Designing a minibinder against a DUF424 protein

Our target is a DUF424 domain-containing protein from Candidatus Micrarchaeota. Its site consists of beta strands flanked by helices and loops, with a mix of hydrophobic and charged side chains. We start from a minibinder of 81 residues.

Target sequence: MLLMKIFKKKNEKIVAVCDAELIGKVLREGELVLNLEKYADFYNGEQADEESVERELLTATSINLVGDKATGIAKRMKLVRDSDIKRIQKVPHVQVYRI

Starting binder: MPRIRVDDNRLIVTLPDQRIRLTLRQRGDEHTLIGETIAREIQPFYATEEDNKLRIYLLGEEEPIEIRVRFSGDRIERLEQ

Folding the sequences together gives this model.
Amino acid sequence: MLLMKIFKKKNEKIVAVCDAELIGKVLREGELVLNLEKYADFYNGEQADEESVERELLTATSINLVGDKATGIAKRMKLVRDSDIKRIQKVPHVQVYRI
Amino acid sequence: MPRIRVDDNRLIVTLPDQRIRLTLRQRGDEHTLIGETIAREIQPFYATEEDNKLRIYLLGEEEPIEIRVRFSGDRIERLEQ
């Protein structure tokens, strides 16, 4: 299950997508911390299917993706490459900005 | 005071409690930046560019980090003020 949250500011459309099971987790690897509890207001959006996520990502100016399902969509759409995706405790994360 | 390094297609911003890397990609006639926090807490951010000014907006911060840049292909050039 995917959660999607959209923020609109001036000329920006920011789309955050997170695999639902990850909300509330604090992931640590080395000195890196991905705190999905602290940033839940950014990631804990509305339930969305893959089609609606794809549709919203097409027009987004910024995307922030956490989890295998979320990043997998962007990879299949060729918005990111494998090398763009970073992992912390095997959880993938990627941020992309169109300029 | 953020410290800024530009190296080819990458821009690195060092702050007291985190380090951010932006990697420039060119896809056709569009540019994208791949954002990554490479040290400490991964704080959501987004970036915009207009008139050779890159702005990085960290979630919860009112003021962006501003850097003057030029994008040429996959290369980033830092411009002097």

Every structure and binding outcome here is a computer prediction, not a measurement. Each trial makes substitutions in the parent sequence, meaning the best design so far, and is compared with it.

Q: With L33E+I42Q+A47Y, is binding to the target tightened or loosened?

A: Greatly loosened, the prediction says, so the parent sequence stays. Binder Leu33 rests against target Tyr97 and Ile99; glutamate keeps the backbone hydrogen bond but loses that packing. Neighbouring backbone bonds to target Gln95 and Ile99 also vanish. Binder Gln42 stops packing against target Val33, while binder Tyr47 reaches target Arg98. A charge on a hydrophobic patch is a plausible culprit, though it is not tested alone.

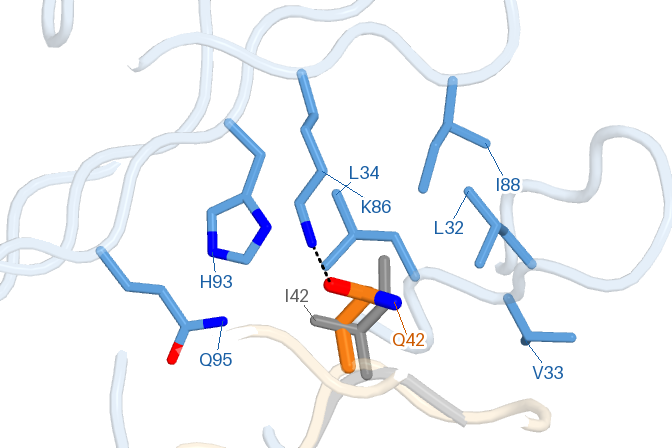
I42Q, with the old side chain gray, the new one orange, and target residues including Val33, Leu34 and His93 blue. Here and below, any dashes link polar atoms that lie close in one sampled model; the description keeps to bonds found in a majority of the models.

Q: Could T32I+I34L cost the binder some of its grip?

A: No, the predicted grip tightens, and both substitutions are carried forward. Binder Thr32 touches target Arg98, and isoleucine adds target Val96. Binder Leu34 meets target Asp84 and Val96, as its predecessor does, and binder Arg27 gains target Leu79. Fuller hydrophobic cover around target Val96 may explain the gain.

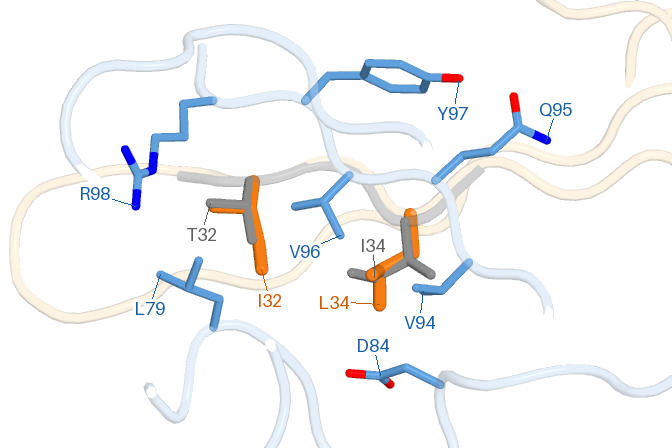
T32I+I34L beside target Leu79, Asp84, Val96 and Arg98.

Q: After L34A+E36L+F71Y, how well does this binder bind?

A: It is expected to bind far less well, and we keep the parent sequence. Binder Ala34 retains target Asp84 but no longer reaches Val96. Binder Leu36 and Tyr71 keep their positions' target partners, Lys86 and Ile99 respectively. Alanine may leave a hydrophobic gap, although the other substitutions could contribute.

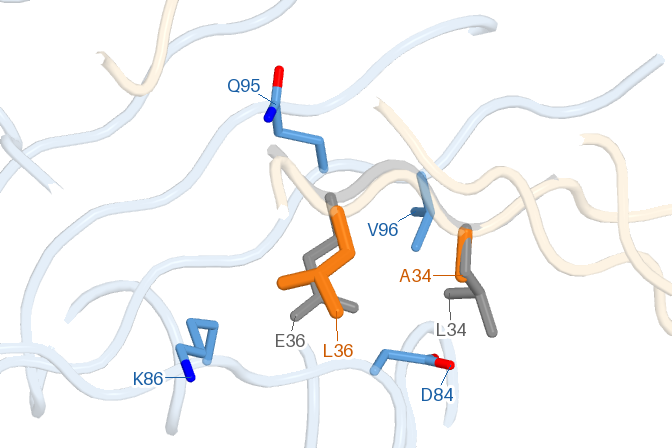
L34A+E36L beside target Asp84, Lys86, Gln95 and Val96.

Q: Does I32Y+L33E+L34T give better affinity than the parent sequence has?

A: No, much poorer predicted affinity, so none is kept. These three consecutive binder residues normally cover target Val96 through Ile99. Now binder Tyr32 and Glu33 merely graze that strand, the backbone bond to target Tyr97 goes, and binder Thr34 loses target Val96. More polar side chains seem poorly suited to holding the strands together.

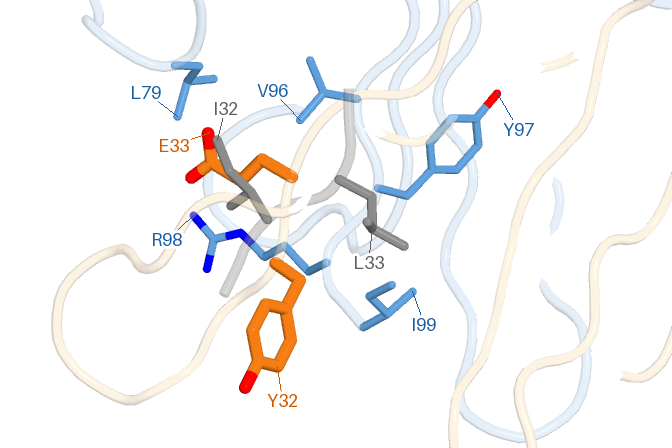
I32Y+L33E beside target Val96, Tyr97, Arg98 and Ile99.

Q: Can you help me understand how Y46W+L59G affects recognition of the target?

A: Modelled recognition suffers, and the pair is dropped. Binder Trp46 keeps tyrosine's contacts with target Ile14 and Tyr97 and adds Lys9. But binder Leu59 leans on target Tyr39 and Phe42, and glycine has no side chain to offer those rings. That loss may outweigh anything tryptophan adds.

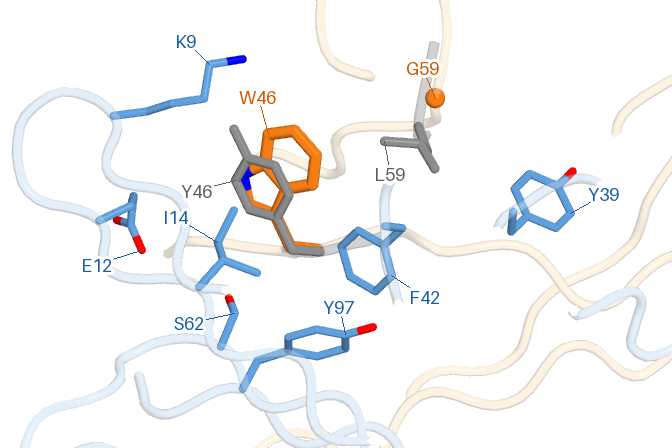
Y46W+L59G beside target Lys9, Ile14, Tyr39, Phe42 and Tyr97.

Q: With E36K+Y46F, does binding tighten or loosen?

A: Seemingly neither, as computed, so the parent sequence stands. Despite its reversed charge, binder Lys36 still lies against target Lys86, and it adds contact with target Asp84 and a hydrogen bond to the backbone of target Ser83. Binder Phe46 keeps target Ile14 and trades Tyr97 for Lys9 and Glu12. Gains and losses may cancel.

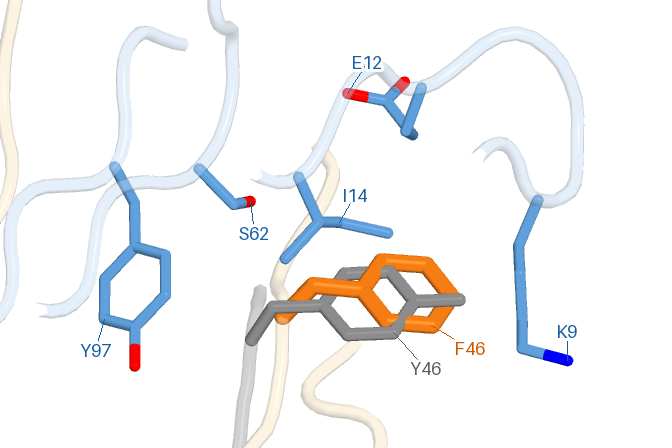
Y46F beside target Lys9, Glu12, Ile14 and Tyr97.

Q: Could Q43A+F45A+A47V weaken the binder's grip?

A: No, the modelled grip tightens, and all three join the parent sequence. Binder Ala43 still touches target Tyr39. Binder Ala45 gives up phenylalanine's close contacts with target Gln95 and Tyr97, while binder Val47 keeps target Tyr97 and adds a backbone hydrogen bond to target Ser62. Salt bridges also form from binder Glu30 and Glu36 to target Arg98 and Lys86, respectively. Perhaps shedding bulk lets the binder settle differently, but no single substitution can claim the credit.

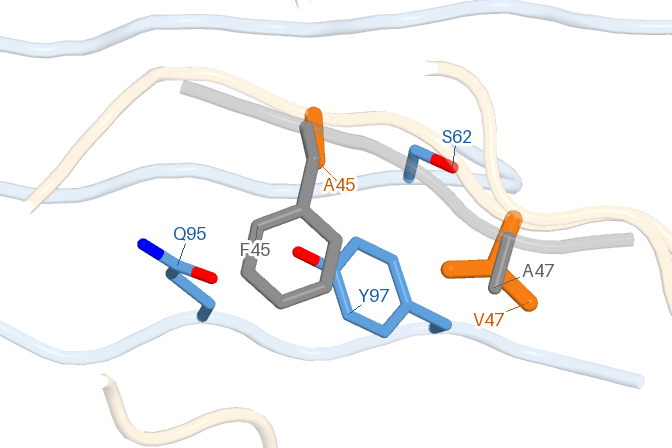
F45A+A47V beside target Ser62, Gln95 and Tyr97.

Q: Does R25W+R27E improve on the affinity of the parent sequence?

A: No, predicted affinity is about equal, and neither is adopted. Binder Trp25 loses arginine's salt bridge to target Asp84, and binder Glu27 lets go of target Lys78 and Leu79. However, the two arginines sit near target Arg81 and Arg98, so relief from repulsion may compensate.

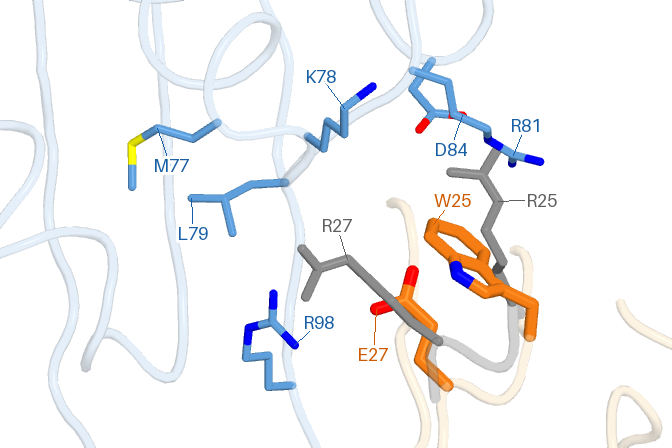
R25W+R27E beside target Lys78, Leu79, Arg81, Asp84 and Arg98.

Q: After I32Q+I38W, how well does the design bind?

A: Less well than before, by prediction, so we set it aside. Binder Ile32 spans target Val96 and Arg98, whereas the polar glutamine keeps only Val96. Binder position 38 just brushes target Leu32 with either side chain. Reduced packing at position 32 is the likelier explanation.

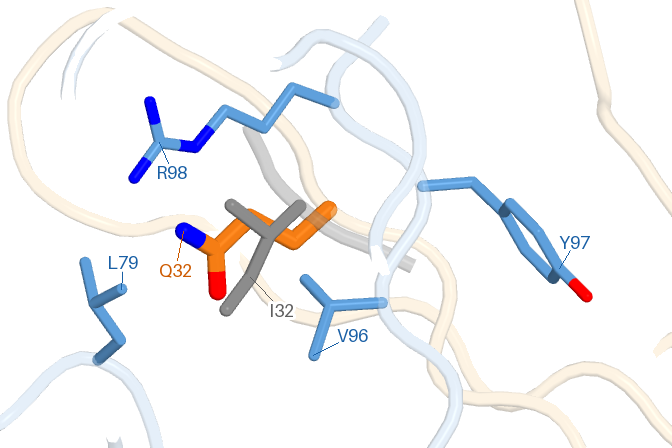
I32Q beside target Leu79, Val96 and Arg98.

Q: What should we make of the effect of L34E+A39V on recognition?

A: Predicted recognition suffers badly, and the parent sequence stays. No reliable bound arrangement emerges, so we cannot describe new contacts. Beforehand, binder Ala39 scarcely meets target Leu32, while binder Leu34 sits against target Asp84 and Val96. Glutamate there would plausibly face both a like charge and a hydrophobic neighbour.

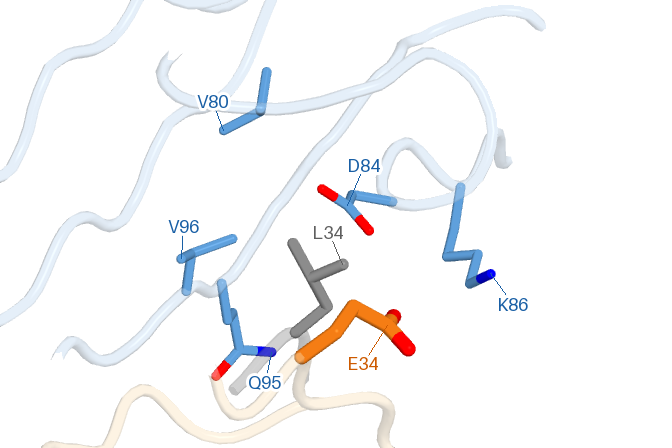
L34E with target Val80, Asp84 and Val96.

Q: With E36D+I38F+L54M, is binding tighter or looser?

A: Looser, by the look of the prediction, and none is retained. Aspartate has the charge of binder Glu36 but a shorter reach, and the salt bridge to target Lys86 disappears. Binder Phe38 still only skims target Leu32, and binder Met54 loses a faint contact with target Ile99. The broken bridge may matter, though the earlier trial with lysine shows that position 36 need not be acidic.

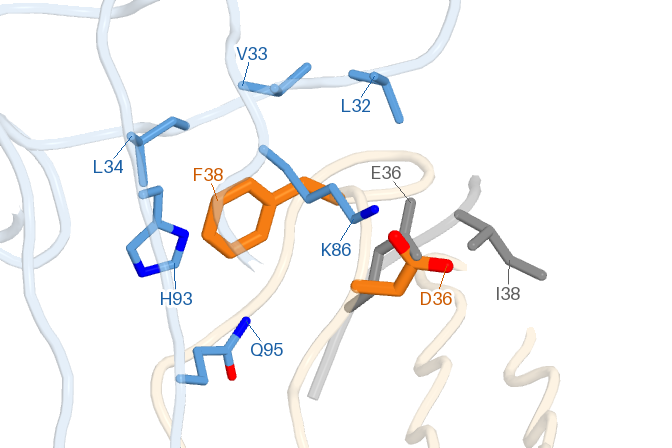
E36D+I38F beside target Leu32, Lys86 and Gln95.

Q: Could L34I+E41P cost the binder some grip?

A: Yes, the computed grip loosens sharply, so both are discarded. Binder Glu41 makes a salt bridge to target Lys38 and a hydrogen bond to target Tyr39; proline only rests against that tyrosine. Binder Ile34 keeps leucine's partners, although binder Glu36 loses its bridge to target Lys86. Both the missing polar bonds and isoleucine's different branching may contribute.

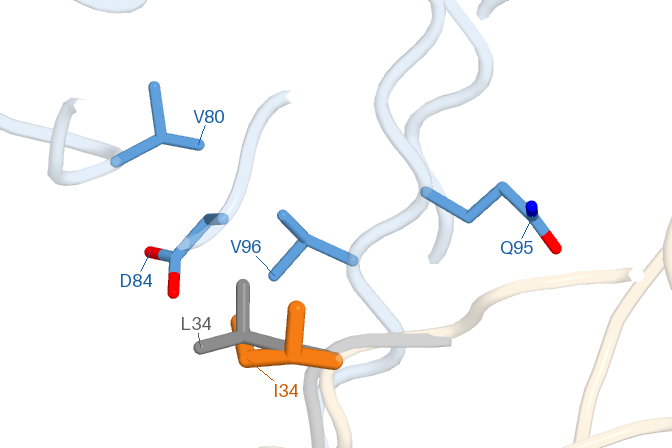
L34I beside target Val80, Asp84, Gln95 and Val96.

Q: After I32T+P44I, how well does this binder hold on?

A: It is predicted to bind far less well, leaving the parent sequence in place. Binder Pro44 nestles against target Tyr39 and Phe42; isoleucine instead meets target Tyr97 and makes a backbone hydrogen bond to target Asn64. Binder Thr32 keeps isoleucine's partners, but binder Glu30 loses its bridge to target Arg98. Losing proline's rigidity may rearrange the loop, with threonine possibly adding to the cost.

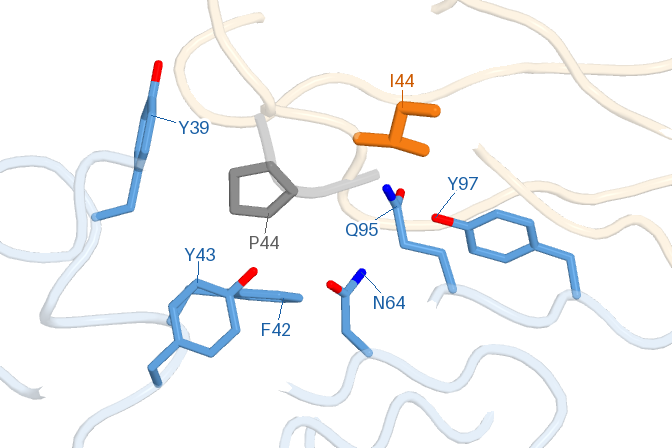
P44I beside target Tyr39, Phe42, Asn64 and Tyr97.

Q: Does R40G+Y46R give better affinity than the parent sequence?

A: Yes, better predicted affinity, and both are carried forward. Binder Gly40 keeps the backbone bond to target Val33 and adds one to target Glu31, perhaps because glycine bends so freely. Binder Arg46 retains target Lys9 and Ile14 and gains a salt bridge to target Glu12, despite the lysine's nearby positive charge. Either substitution, or both, could be responsible.

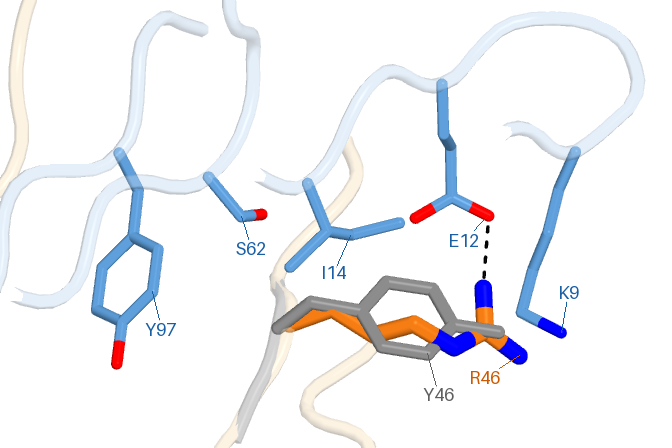
Y46R beside target Lys9, Glu12 and Ile14.

Q: Can you help me see what R25T+E41G does to recognition?

A: Modelled recognition suffers, so neither stays. Binder Thr25 loses arginine's contacts with target Arg81 and Asp84, but binder Arg27 leaves its own partners to take them over. Binder Gly41 loses glutamate's bonds to target Lys38 and Tyr39 with no such replacement, making it the stronger suspect.

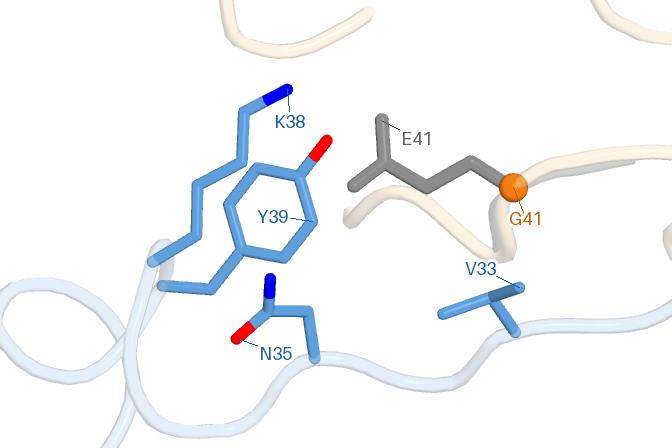
E41G beside target Val33, Lys38 and Tyr39.

Q: With G35R+E36H, is binding tightened or loosened?

A: Much loosened, as computed, and the pair is rejected. Binder Arg35 preserves glycine's backbone bond to target Gln95 and lies against target Gln95 and Tyr97, while binder Leu22 loses that tyrosine. Binder His36 trades the bridge to target Lys86 for a hydrogen bond to the backbone of target Asp84. Arginine may crowd a space that suits glycine, compounding the lost bridge.

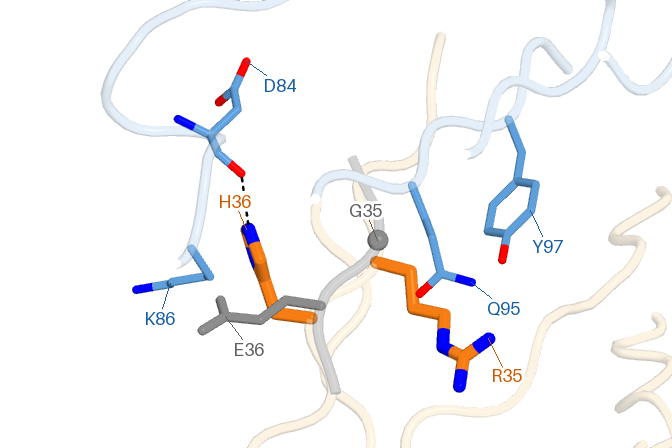
G35R+E36H beside target Asp84, Lys86, Gln95 and Tyr97.

Q: Could R27K+E30R cost the binder any of its grip?

A: No, the predicted grip stays about as before, and so we keep the parent sequence. Binder Lys27 preserves the hydrogen bond to the backbone of target Lys78 but leaves target Leu79 and the like charge of Arg98. Binder Arg30 loses glutamate's bridge to target Arg98. That bridge seems dispensable, or is offset by reduced repulsion.

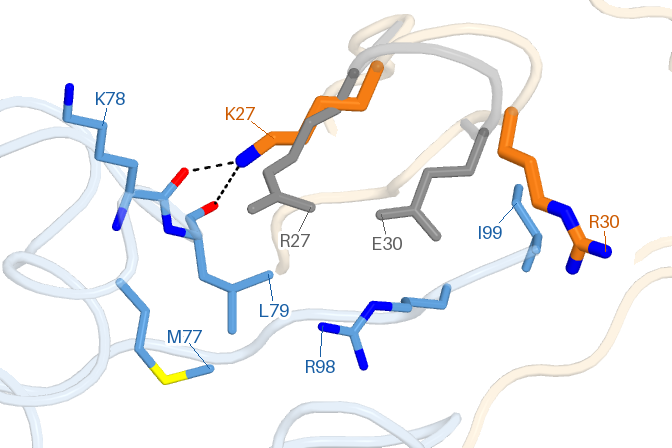
R27K+E30R beside target Lys78, Leu79, Arg98 and Ile99.

The best design overall carries T32I+I34L+R40G+Q43A+F45A+Y46R+A47V. It is predicted to bind far better than the starting design, with a confidently modelled interface.

Final binder: MPRIRVDDNRLIVTLPDQRIRLTLRQRGDEHILLGETIAGEIAPARVTEEDNKLRIYLLGEEEPIEIRVRFSGDRIERLEQ

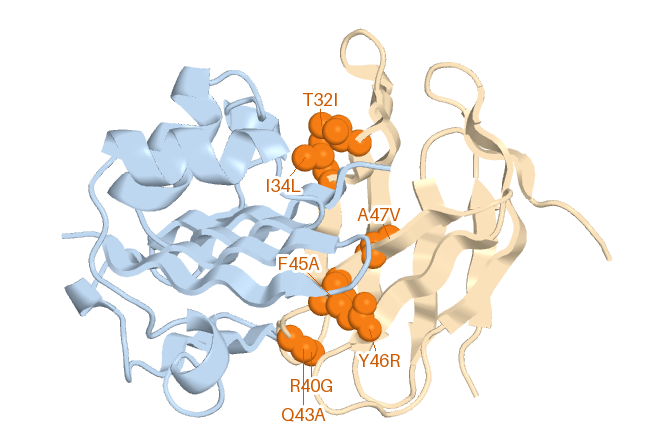
The whole final complex, with the target pale blue, the binder pale orange, and side chains that differ from the start as orange spheres.

What, then, does this target want? The predictions favor a binder strand that pairs with the backbone of target Gln95, Tyr97 and Ile99, carrying aliphatic Ile32, Leu33 and Leu34, then a small Gly35, with Glu36 reaching target Lys86. In the binder's following loop, they favor flexible Gly40 and hydrophobic Ile42 along target Val33, acidic Glu41 at target Lys38 and Tyr39, and Pro44 against target Tyr39 and Phe42. Further along, they favor binder Ala45, Arg46 facing target Glu12, Val47 on target Tyr97, and Leu59 on target Tyr39. Binder positions 25, 27 and 30 appear more forgiving.

Because the substitutions come in groups, each preference is an inference. With that caution, the predictions argue against polar replacements at binder positions 32 to 34, shortening Leu34 or Glu36, adding bulk at Gly35, and giving up Glu41, Pro44 or Leu59.